Substitutions in a minibinder against a DUF3828 domain-containing protein

The target is a DUF3828 domain-containing protein from Sphingobacteriales.

Target sequence: MNKSFYILFLFITNSVYGQSDQKYWDNWNKNYPEVDIVSILKQEKLYADSIEKNPAIPRYYSRLDNYRFKAVYLGKTRATSQEVITSMKNVYKLFTGNASRLDGMIESEVLFKIGQEETWMPVQPQILEALKKEVKKGNMLTVYCLHFNEHNSKNILYNTFLISEFYK

Starting binder sequence: MPTGIKVFLAMLGDEVKEAYESSSNKEEFKAKIAKLAEANKLRFKGLQDDEQIDLVVEEALKLLS

Predicted structure:
Amino acid sequence: MNKSFYILFLFITNSVYGQSDQKYWDNWNKNYPEVDIVSILKQEKLYADSIEKNPAIPRYYSRLDNYRFKAVYLGKTRATSQEVITSMKNVYKLFTGNASRLDGMIESEVLFKIGQEETWMPVQPQILEALKKEVKKGNMLTVYCLHFNEHNSKNILYNTFLISEFYK
Amino acid sequence: MPTGIKVFLAMLGDEVKEAYESSSNKEEFKAKIAKLAEANKLRFKGLQDDEQIDLVVEEALKLLS
């Protein structure tokens, strides 16, 4: 086998590796449309304000959506408040029938910057470990998340983002 | 192991183990993992395609066998 044929074989092998990684992220990108999260949060606030002024509209609503957006990792961690845990479990139970799937998965939050706002995002221990190992403070990520939106009967609006994956 | 697969295996570990123990071959195990992924699709929309299920099966087998 001449040297030219040997070199071509190596290039083919490397191309196969690249396709595998690309297919993983293509699938995540396909199923998590990229959104303008600042615009979404603004629209959520405006809607909540409008229904709070209109007694004809029911107070309670919830939403559970998948999408991706860019956020800046700020490197801080805290315990998730019971108030936030309860909201997430309420929403998850309504859409899936099984809030216990969140047990042990949402106990910690990590701080991100989204636009001009800082927001705490719940993370499963596996995501927390990966963030600490792979991402430096101040780095921008693409986060693939499940958006837990709830407006309750006391007019409290929750917007909580549970991370399922991230791309550096 | 991709982090999204780590999350899947940690959240659904008992069901994955049960699927492994109740399966006679890889194709049967894969079918049960696909059903489990579909039942939890709101959390794992990034893992629904056949190729993603193959990756989940590969990583699960490294842990269980």
């Amino acid at each position: 086998m001449n040297k030219s044929f040997y070199i071509l074989f190596l290039f083919i092998t490397n191309s196969v590796y690249g396709q595998s990684d690309q297919k993983y992220w293509d699938n995540w990108n396909k199923n998590y449309p990229e959104v303008d999260i600042v615009s979404i949060l603004k629209q959520e606030k405006l809607y909540a304000d409008s229904i709070e002024k209109n007694p004809a509209i029911p107070r309670y609503y919830s939403r559970l959506d998948n999408y991706r957006f860019k956020a800046v990792y700020l490197g801080k961690t805290r315990a998730t408040s019971q108030e936030v845990i309860t909201s997430m479990k309420n929403v998850y139970k309504l859409f899936t029938g099984n809030a216990s799937r969140l047990d042990g998965m949402i106990e910690s939050e990590v701080l991100f910057k989204i636009g001009q706002e800082e927001t705490w995002m719940p993370v499963q221990p596996q995501i927390l470990e990966a963030l600490k190992k792979e991402v430096k403070k101040g780095n921008m990520l693409t986060v693939y998340c499940l958006h837990f939106n709830e407006h309750n009967s006391k007019n409290i609006l929750y917007n909580t983002f549970l991370i399922s994956e991230f791309y550096k | 192991m991709p982090t999204g697969i780590k999350v899947f295996l940690a959240m659904l570990g008992d069901e994955v183990k049960e699927a492994y123990e109740s399966s006679s071959n890889k194709e049967e195990f894969k079918a049960k993992i696909a059903k489990l992924a579909e039942a939890n699709k709101l959390r794992f929309k990034g893992l629904q395609d056949d190729e993603q299920i193959d990756l989940v099966v590969e990583e699960a087998l490294k842990l269980l066998s």

None of these binders has been made or tested, and all structures and binding effects are computed predictions.

1. Leu42Ile alters a residue in binder helix 2 whose backbone hydrogen-bonds to target Asn66. Predicted affinity decreases. The model cannot place this mutant reliably, so no contacts explain the result, and the starting design remains the parent.

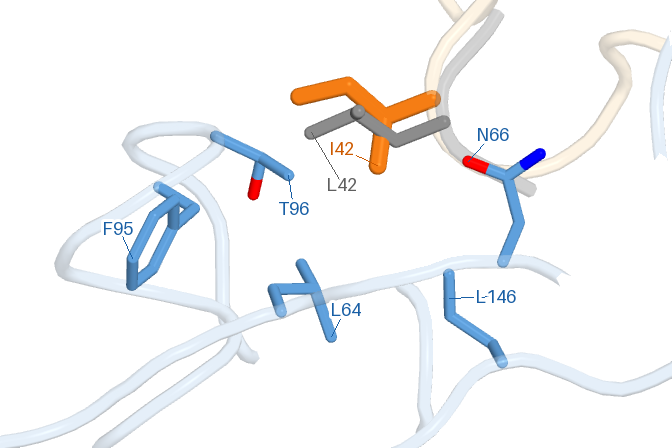
Leu42Ile near target Leu64, Asn66 and Phe95, with the old side chain gray, the new one orange and target residues blue. The close-ups each come from a single predicted structure, whose polar contacts are dashed; the text counts only contacts that most of the models share.

2. Pro2Phe replaces a loop proline that rests against target Tyr24. The mutant is a better predicted binder and becomes the parent. Phe2 reaches target Asp21 and Trp25 as well, while binder Gly4 and Ile5 gain contacts with Tyr24. The larger ring probably covers this aromatic patch more fully.

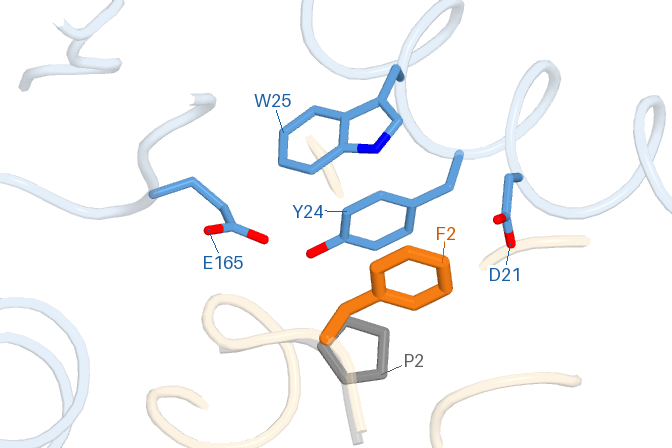
Pro2Phe beside target Asp21, Tyr24 and Trp25.

3. Ile5Leu/Lys45Pro/Gln48Tyr changes three binder residues. Ile5 touches target Tyr24, loop residue Lys45 makes backbone hydrogen bonds to target Asn31 and Tyr32, and Gln48 grazes target Asn27. By the model, this mutant is far less likely to bind, and it is dropped. Its placement is uncertain. Proline could disrupt the loop's hydrogen bonding, but no single substitution can be blamed.

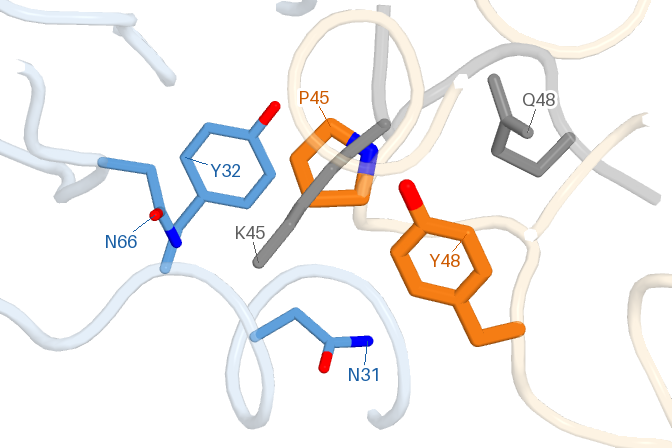
Lys45Pro and Gln48Tyr, with target Asn31, Tyr32 and Asn66.

4. Leu47Met changes a binder loop residue lying against target Trp28. Predicted affinity decreases, so Leu47 stays. Methionine still meets Trp28, but binder Arg43 and Lys45 lose backbone hydrogen bonds to target Ser164 and Tyr32. Branched leucine may steady the loop better than flexible methionine.

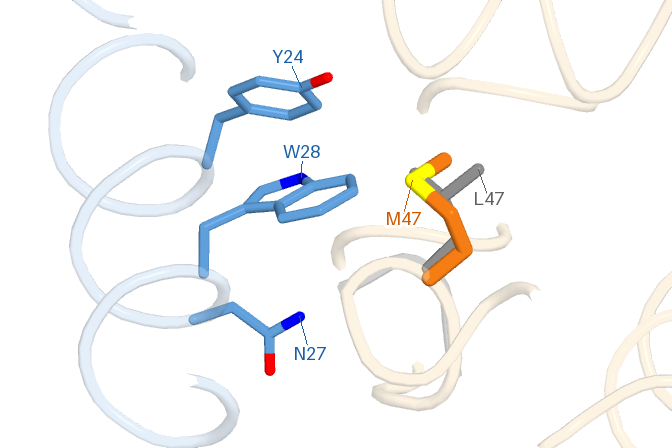
Leu47Met among target Tyr24, Asn27 and Trp28.

5. Leu42Ile returns, now in the Phe2 parent, where Leu42 touches target Phe95 and hydrogen-bonds through its backbone to target Asn66. This mutant is a better predicted binder and is carried forward. Ile42 keeps the bond and trades Phe95 for target Leu64 and Tyr92. Given mutant 1, any benefit seems to depend on context, perhaps on Phe2 settling the overall pose, or may reflect variability in the prediction.

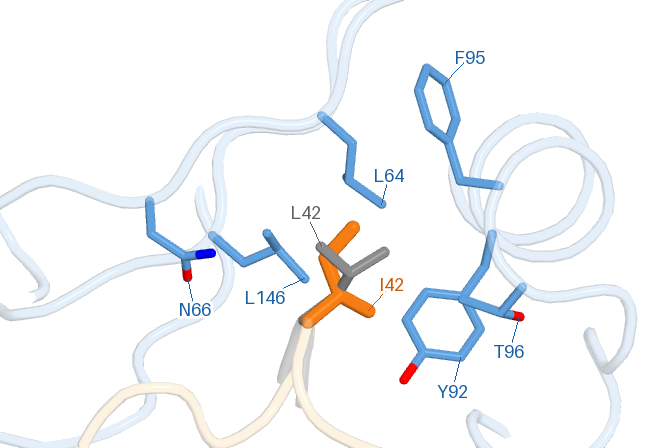
Leu42Ile with target Leu64, Asn66, Tyr92 and Phe95.

6. Arg43Phe replaces a helix 2 arginine that hydrogen-bonds to target Gln124, Ser164 and the Ile163 backbone. Predicted affinity is essentially unchanged, and Arg43 is retained. The ring gives up those bonds and sits among target Tyr92, Arg101, Leu102 and Leu162. Nonpolar contact apparently compensates for the lost polar interactions.

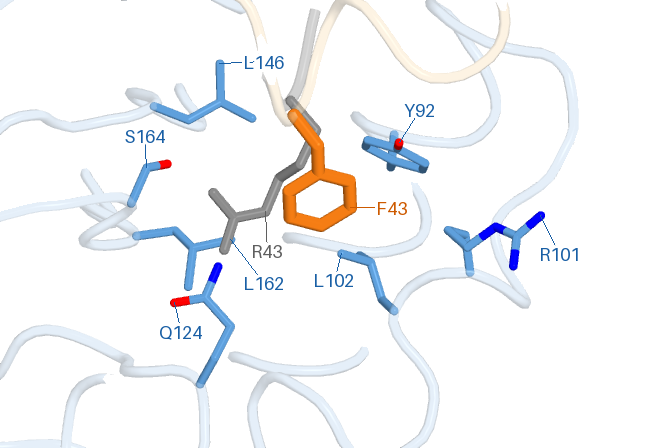
Arg43Phe among target Tyr92, Arg101, Leu102, Gln124, Leu162 and Ser164.

7. Met11Glu puts a charge in binder helix 1, where methionine contacts target Arg101 and Met105. The result is a poorer predicted binder, and the parent stands. Glu11 only skims target Arg101 and Gln124, forming no salt bridge. In this background, the lost hydrophobic contact seems to go uncompensated.

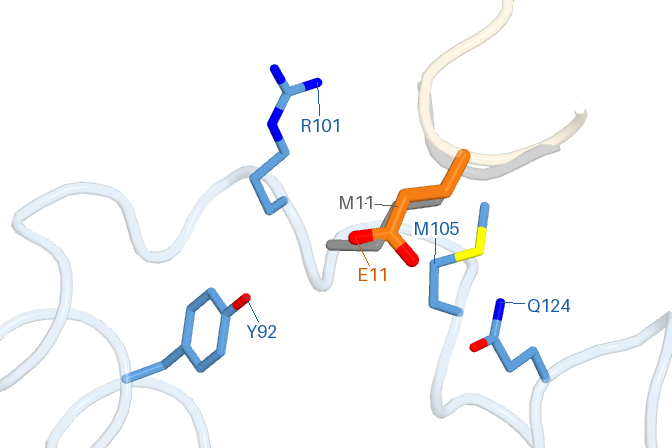
Met11Glu near target Arg101, Met105 and Gln124.

8. Val7Tyr enlarges a helix 1 residue that nestles against target Gln124 and Ile127, with a backbone hydrogen bond to Gln124. Predicted affinity decreases sharply, and the mutant is discarded. No dependable complex emerges. The ring is probably too large for the space valine occupies.

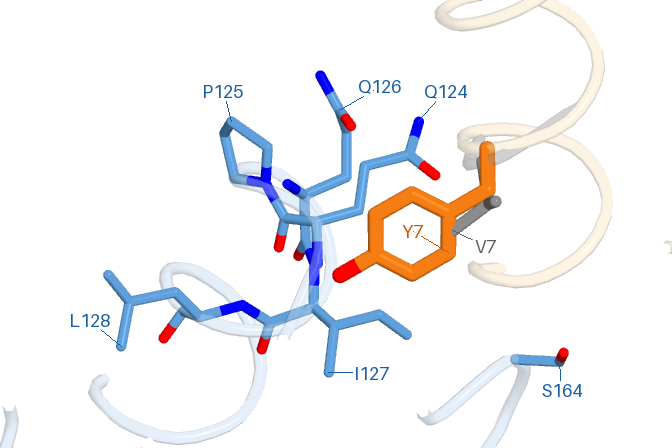
Val7Tyr overlaid on the parent's pose, with target Gln124, Gln126, Ile127 and Ser164.

9. Gly4Ala/Met11Glu/Gln52Asn alters binder helices 1 and 3. Gly4 has a backbone hydrogen bond to target Glu165, Met11 touches target Arg101 and Met105, and Gln52 lies along target Tyr24 and Asn27. The model rates this mutant more likely to bind, and it becomes the parent. Ala4 keeps its bond and adds contact with target Trp28 and Glu165, Glu11 touches Met105, and Asn52 hydrogen-bonds to the Tyr24 backbone. Since Met11Glu alone lowers predicted affinity, the other substitutions may outweigh it, but neither is tested separately.

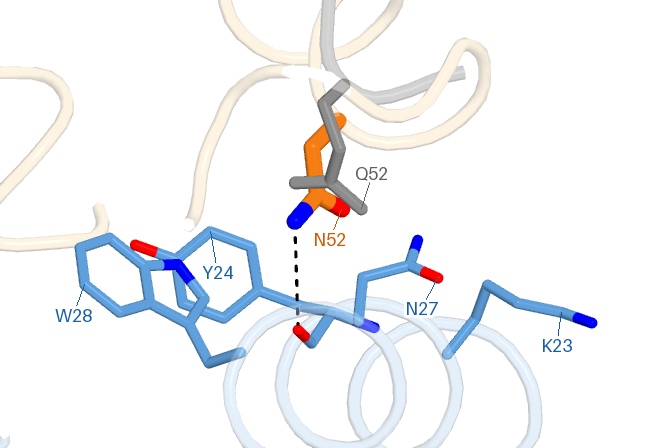
Gln52Asn beside target Lys23, Tyr24, Asn27 and Trp28.

10. Val7Leu lengthens the binder side chain that now contacts target Gln124, Gln126 and Ile127. This mutant is a poorer predicted binder, so valine remains. Leu7 keeps the glutamines but loses Ile127. Together with the tyrosine result, this suggests a site suited to a compact side chain.

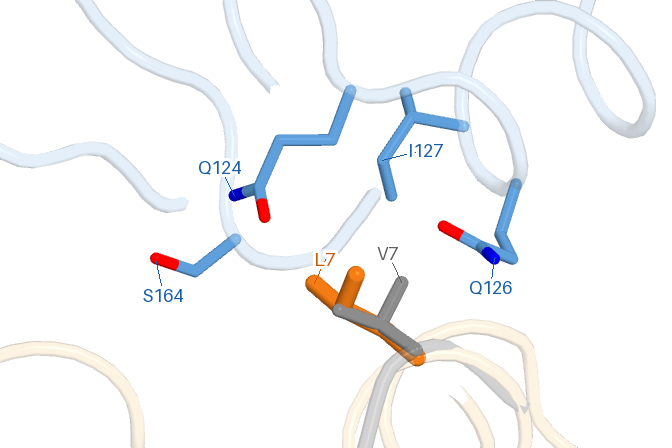
Val7Leu against target Gln124, Gln126 and Ile127.

11. Asn52Tyr replaces the helix 3 residue that touches target Tyr24 and hydrogen-bonds to its backbone. In the model, binding becomes much less likely, and Asn52 is kept. The mutant has no well-defined position on the target. A bulky ring plausibly crowds the target helix and forfeits the short amide's hydrogen bond.

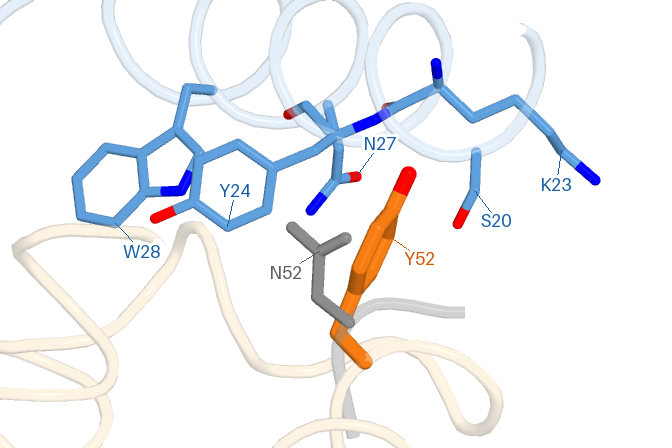
Asn52Tyr near target Lys23, Tyr24, Asn27 and Trp28.

12. Thr3Ala trims a helix 1 residue in contact with target Ile127 and Ala130. Predicted affinity increases, making this the new parent. Ala3 only brushes those residues and target Gln126, Glu165 and Phe166, while binder Asn52 gains a hydrogen bond to target Asn27. The local contacts do not explain the gain, though a smaller side chain may let the helix seat more comfortably.

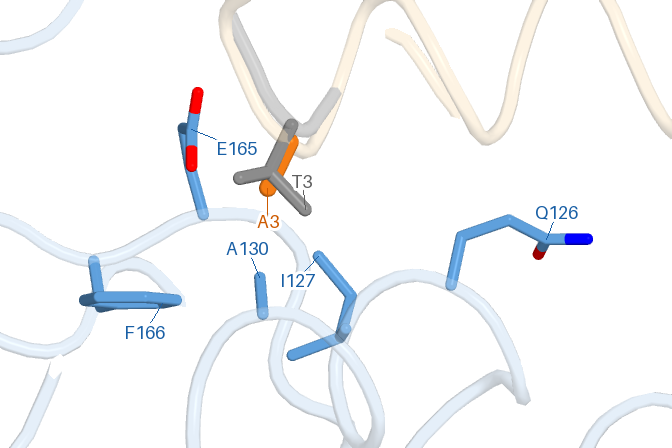
Thr3Ala with target Gln126, Ile127, Ala130, Glu165 and Phe166.

13. Lys6Leu removes a charge from helix 1, where the lysine lies against target Gln126. The mutant is less likely to bind, by the model, and is set aside. Leu6 touches the same glutamine, so the contacts offer little explanation. Lysine may simply suit these polar surroundings better.

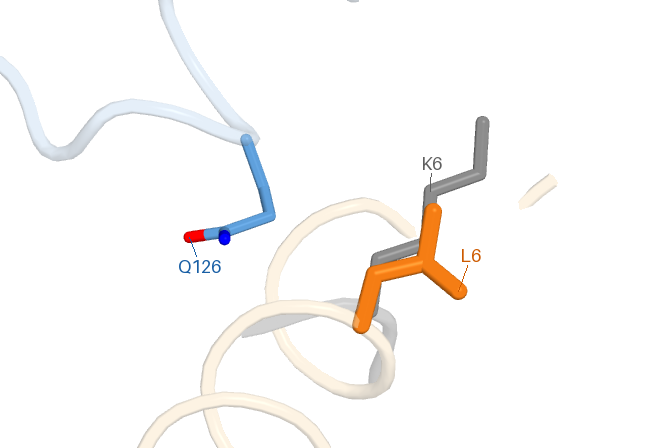
Lys6Leu beside target Gln126.

14. Ala4Pro changes the helix 1 residue that touches target Trp28 and forms a backbone hydrogen bond to target Glu165. It gives a far poorer predicted binder, and alanine stays. The model finds no trustworthy arrangement. Unlike glycine and alanine, proline has no backbone NH to donate, and its ring may also crowd the site.

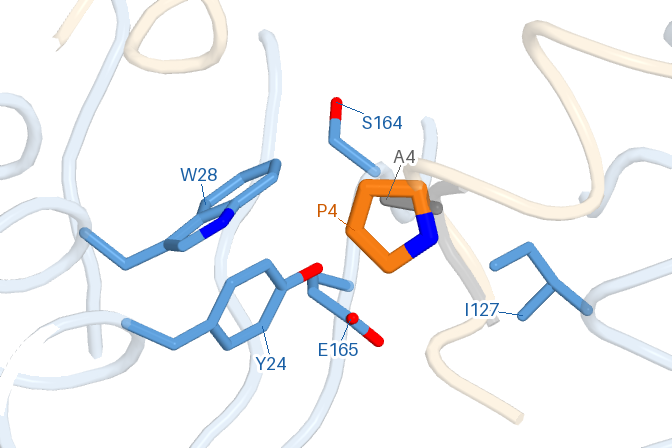
Ala4Pro overlaid on the parent's pose, with target Tyr24, Trp28, Ile127 and Glu165.

15. Arg43Lys/Glu51Ser/Asn52Arg alters binder helices 2 and 3. Arg43 now touches target Tyr92 and hydrogen-bonds to the backbone of target Arg101. Glu51 contacts target Lys23, both Glu51 and Asn52 hydrogen-bond to target Asn27, and Asn52 also bonds to the Tyr24 backbone. Predicted affinity decreases greatly, leaving the parent in place. The docking is too uncertain to read. Losing an acid and adding arginine near Lys23 could be unfavorable, but the individual effects cannot be separated.

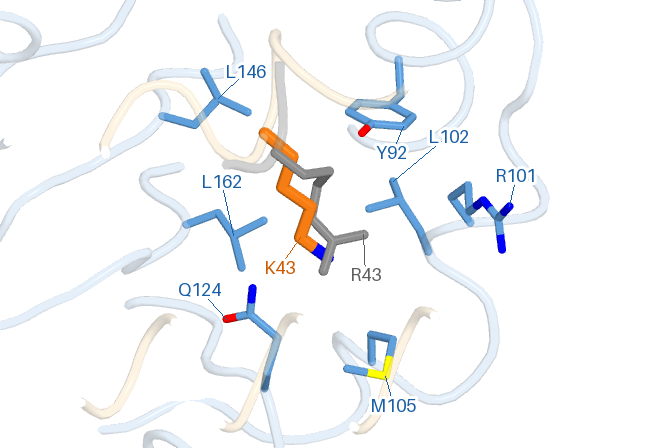
Arg43Lys among target Tyr92, Arg101, Leu102 and Leu162.

16. Lys45Leu changes the binder loop residue that spans target Asn31, Tyr32 and Asn66, hydrogen-bonding to Asn66 and, through its backbone, to Asn31. Predicted affinity stays about level, and lysine is retained. Leu45 preserves the packing and the backbone bond but loses the bond to Asn66. The charge therefore seems dispensable here.

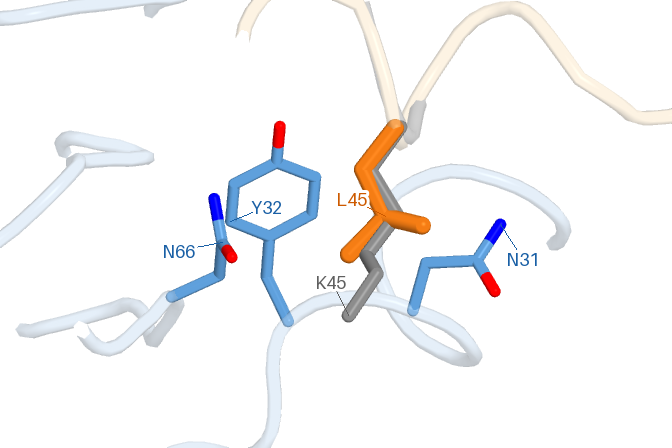
Lys45Leu against target Asn31, Tyr32 and Asn66.

The best design is mutant 12, which carries Pro2Phe/Thr3Ala/Gly4Ala/Met11Glu/Leu42Ile/Gln52Asn. It is a far better predicted binder than the starting design, and its interface is modelled with confidence.

Final binder sequence: MFAAIKVFLAELGDEVKEAYESSSNKEEFKAKIAKLAEANKIRFKGLQDDENIDLVVEEALKLLS

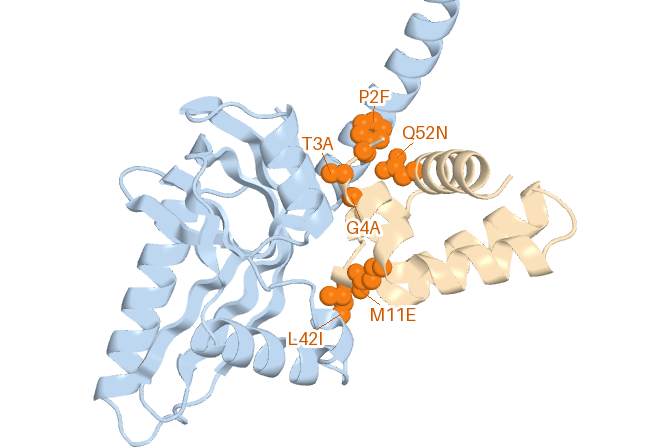
The final complex, with the target pale blue, the binder pale orange and side chains that differ from the start shown as orange spheres.

The predictions favor a binder that covers the target's aromatic helix face, with Phe2 over Tyr24 and Trp25 and Leu47 against Tyr24 and Trp28. Binder helix 1 does best with compact residues: alanine at 3, alanine at 4 with its backbone free to bond to target Glu165, and valine at 7 against target Ile127. Lysine is preferred to leucine at 6, and Glu11 has no demonstrated benefit of its own.

The favored design also has a polar rim. Binder Asn52 hydrogen-bonds to target Tyr24 and Asn27, Glu51 to Asn27, and binder Glu15 and Asp49 form salt bridges with target Arg101 and Lys30, although the two bridges are never varied. Binder Ile42 supplies hydrophobic contact with target Thr96 and Leu146, but its advantage over leucine is conditional. Position 43 accepts arginine or phenylalanine, and position 45 lysine or leucine.

The predictions argue against proline at binder position 4, larger residues at 7, tyrosine at 52 and methionine at 47. Proline at 45 and arginine at 52 are suspect, but appear only alongside other substitutions.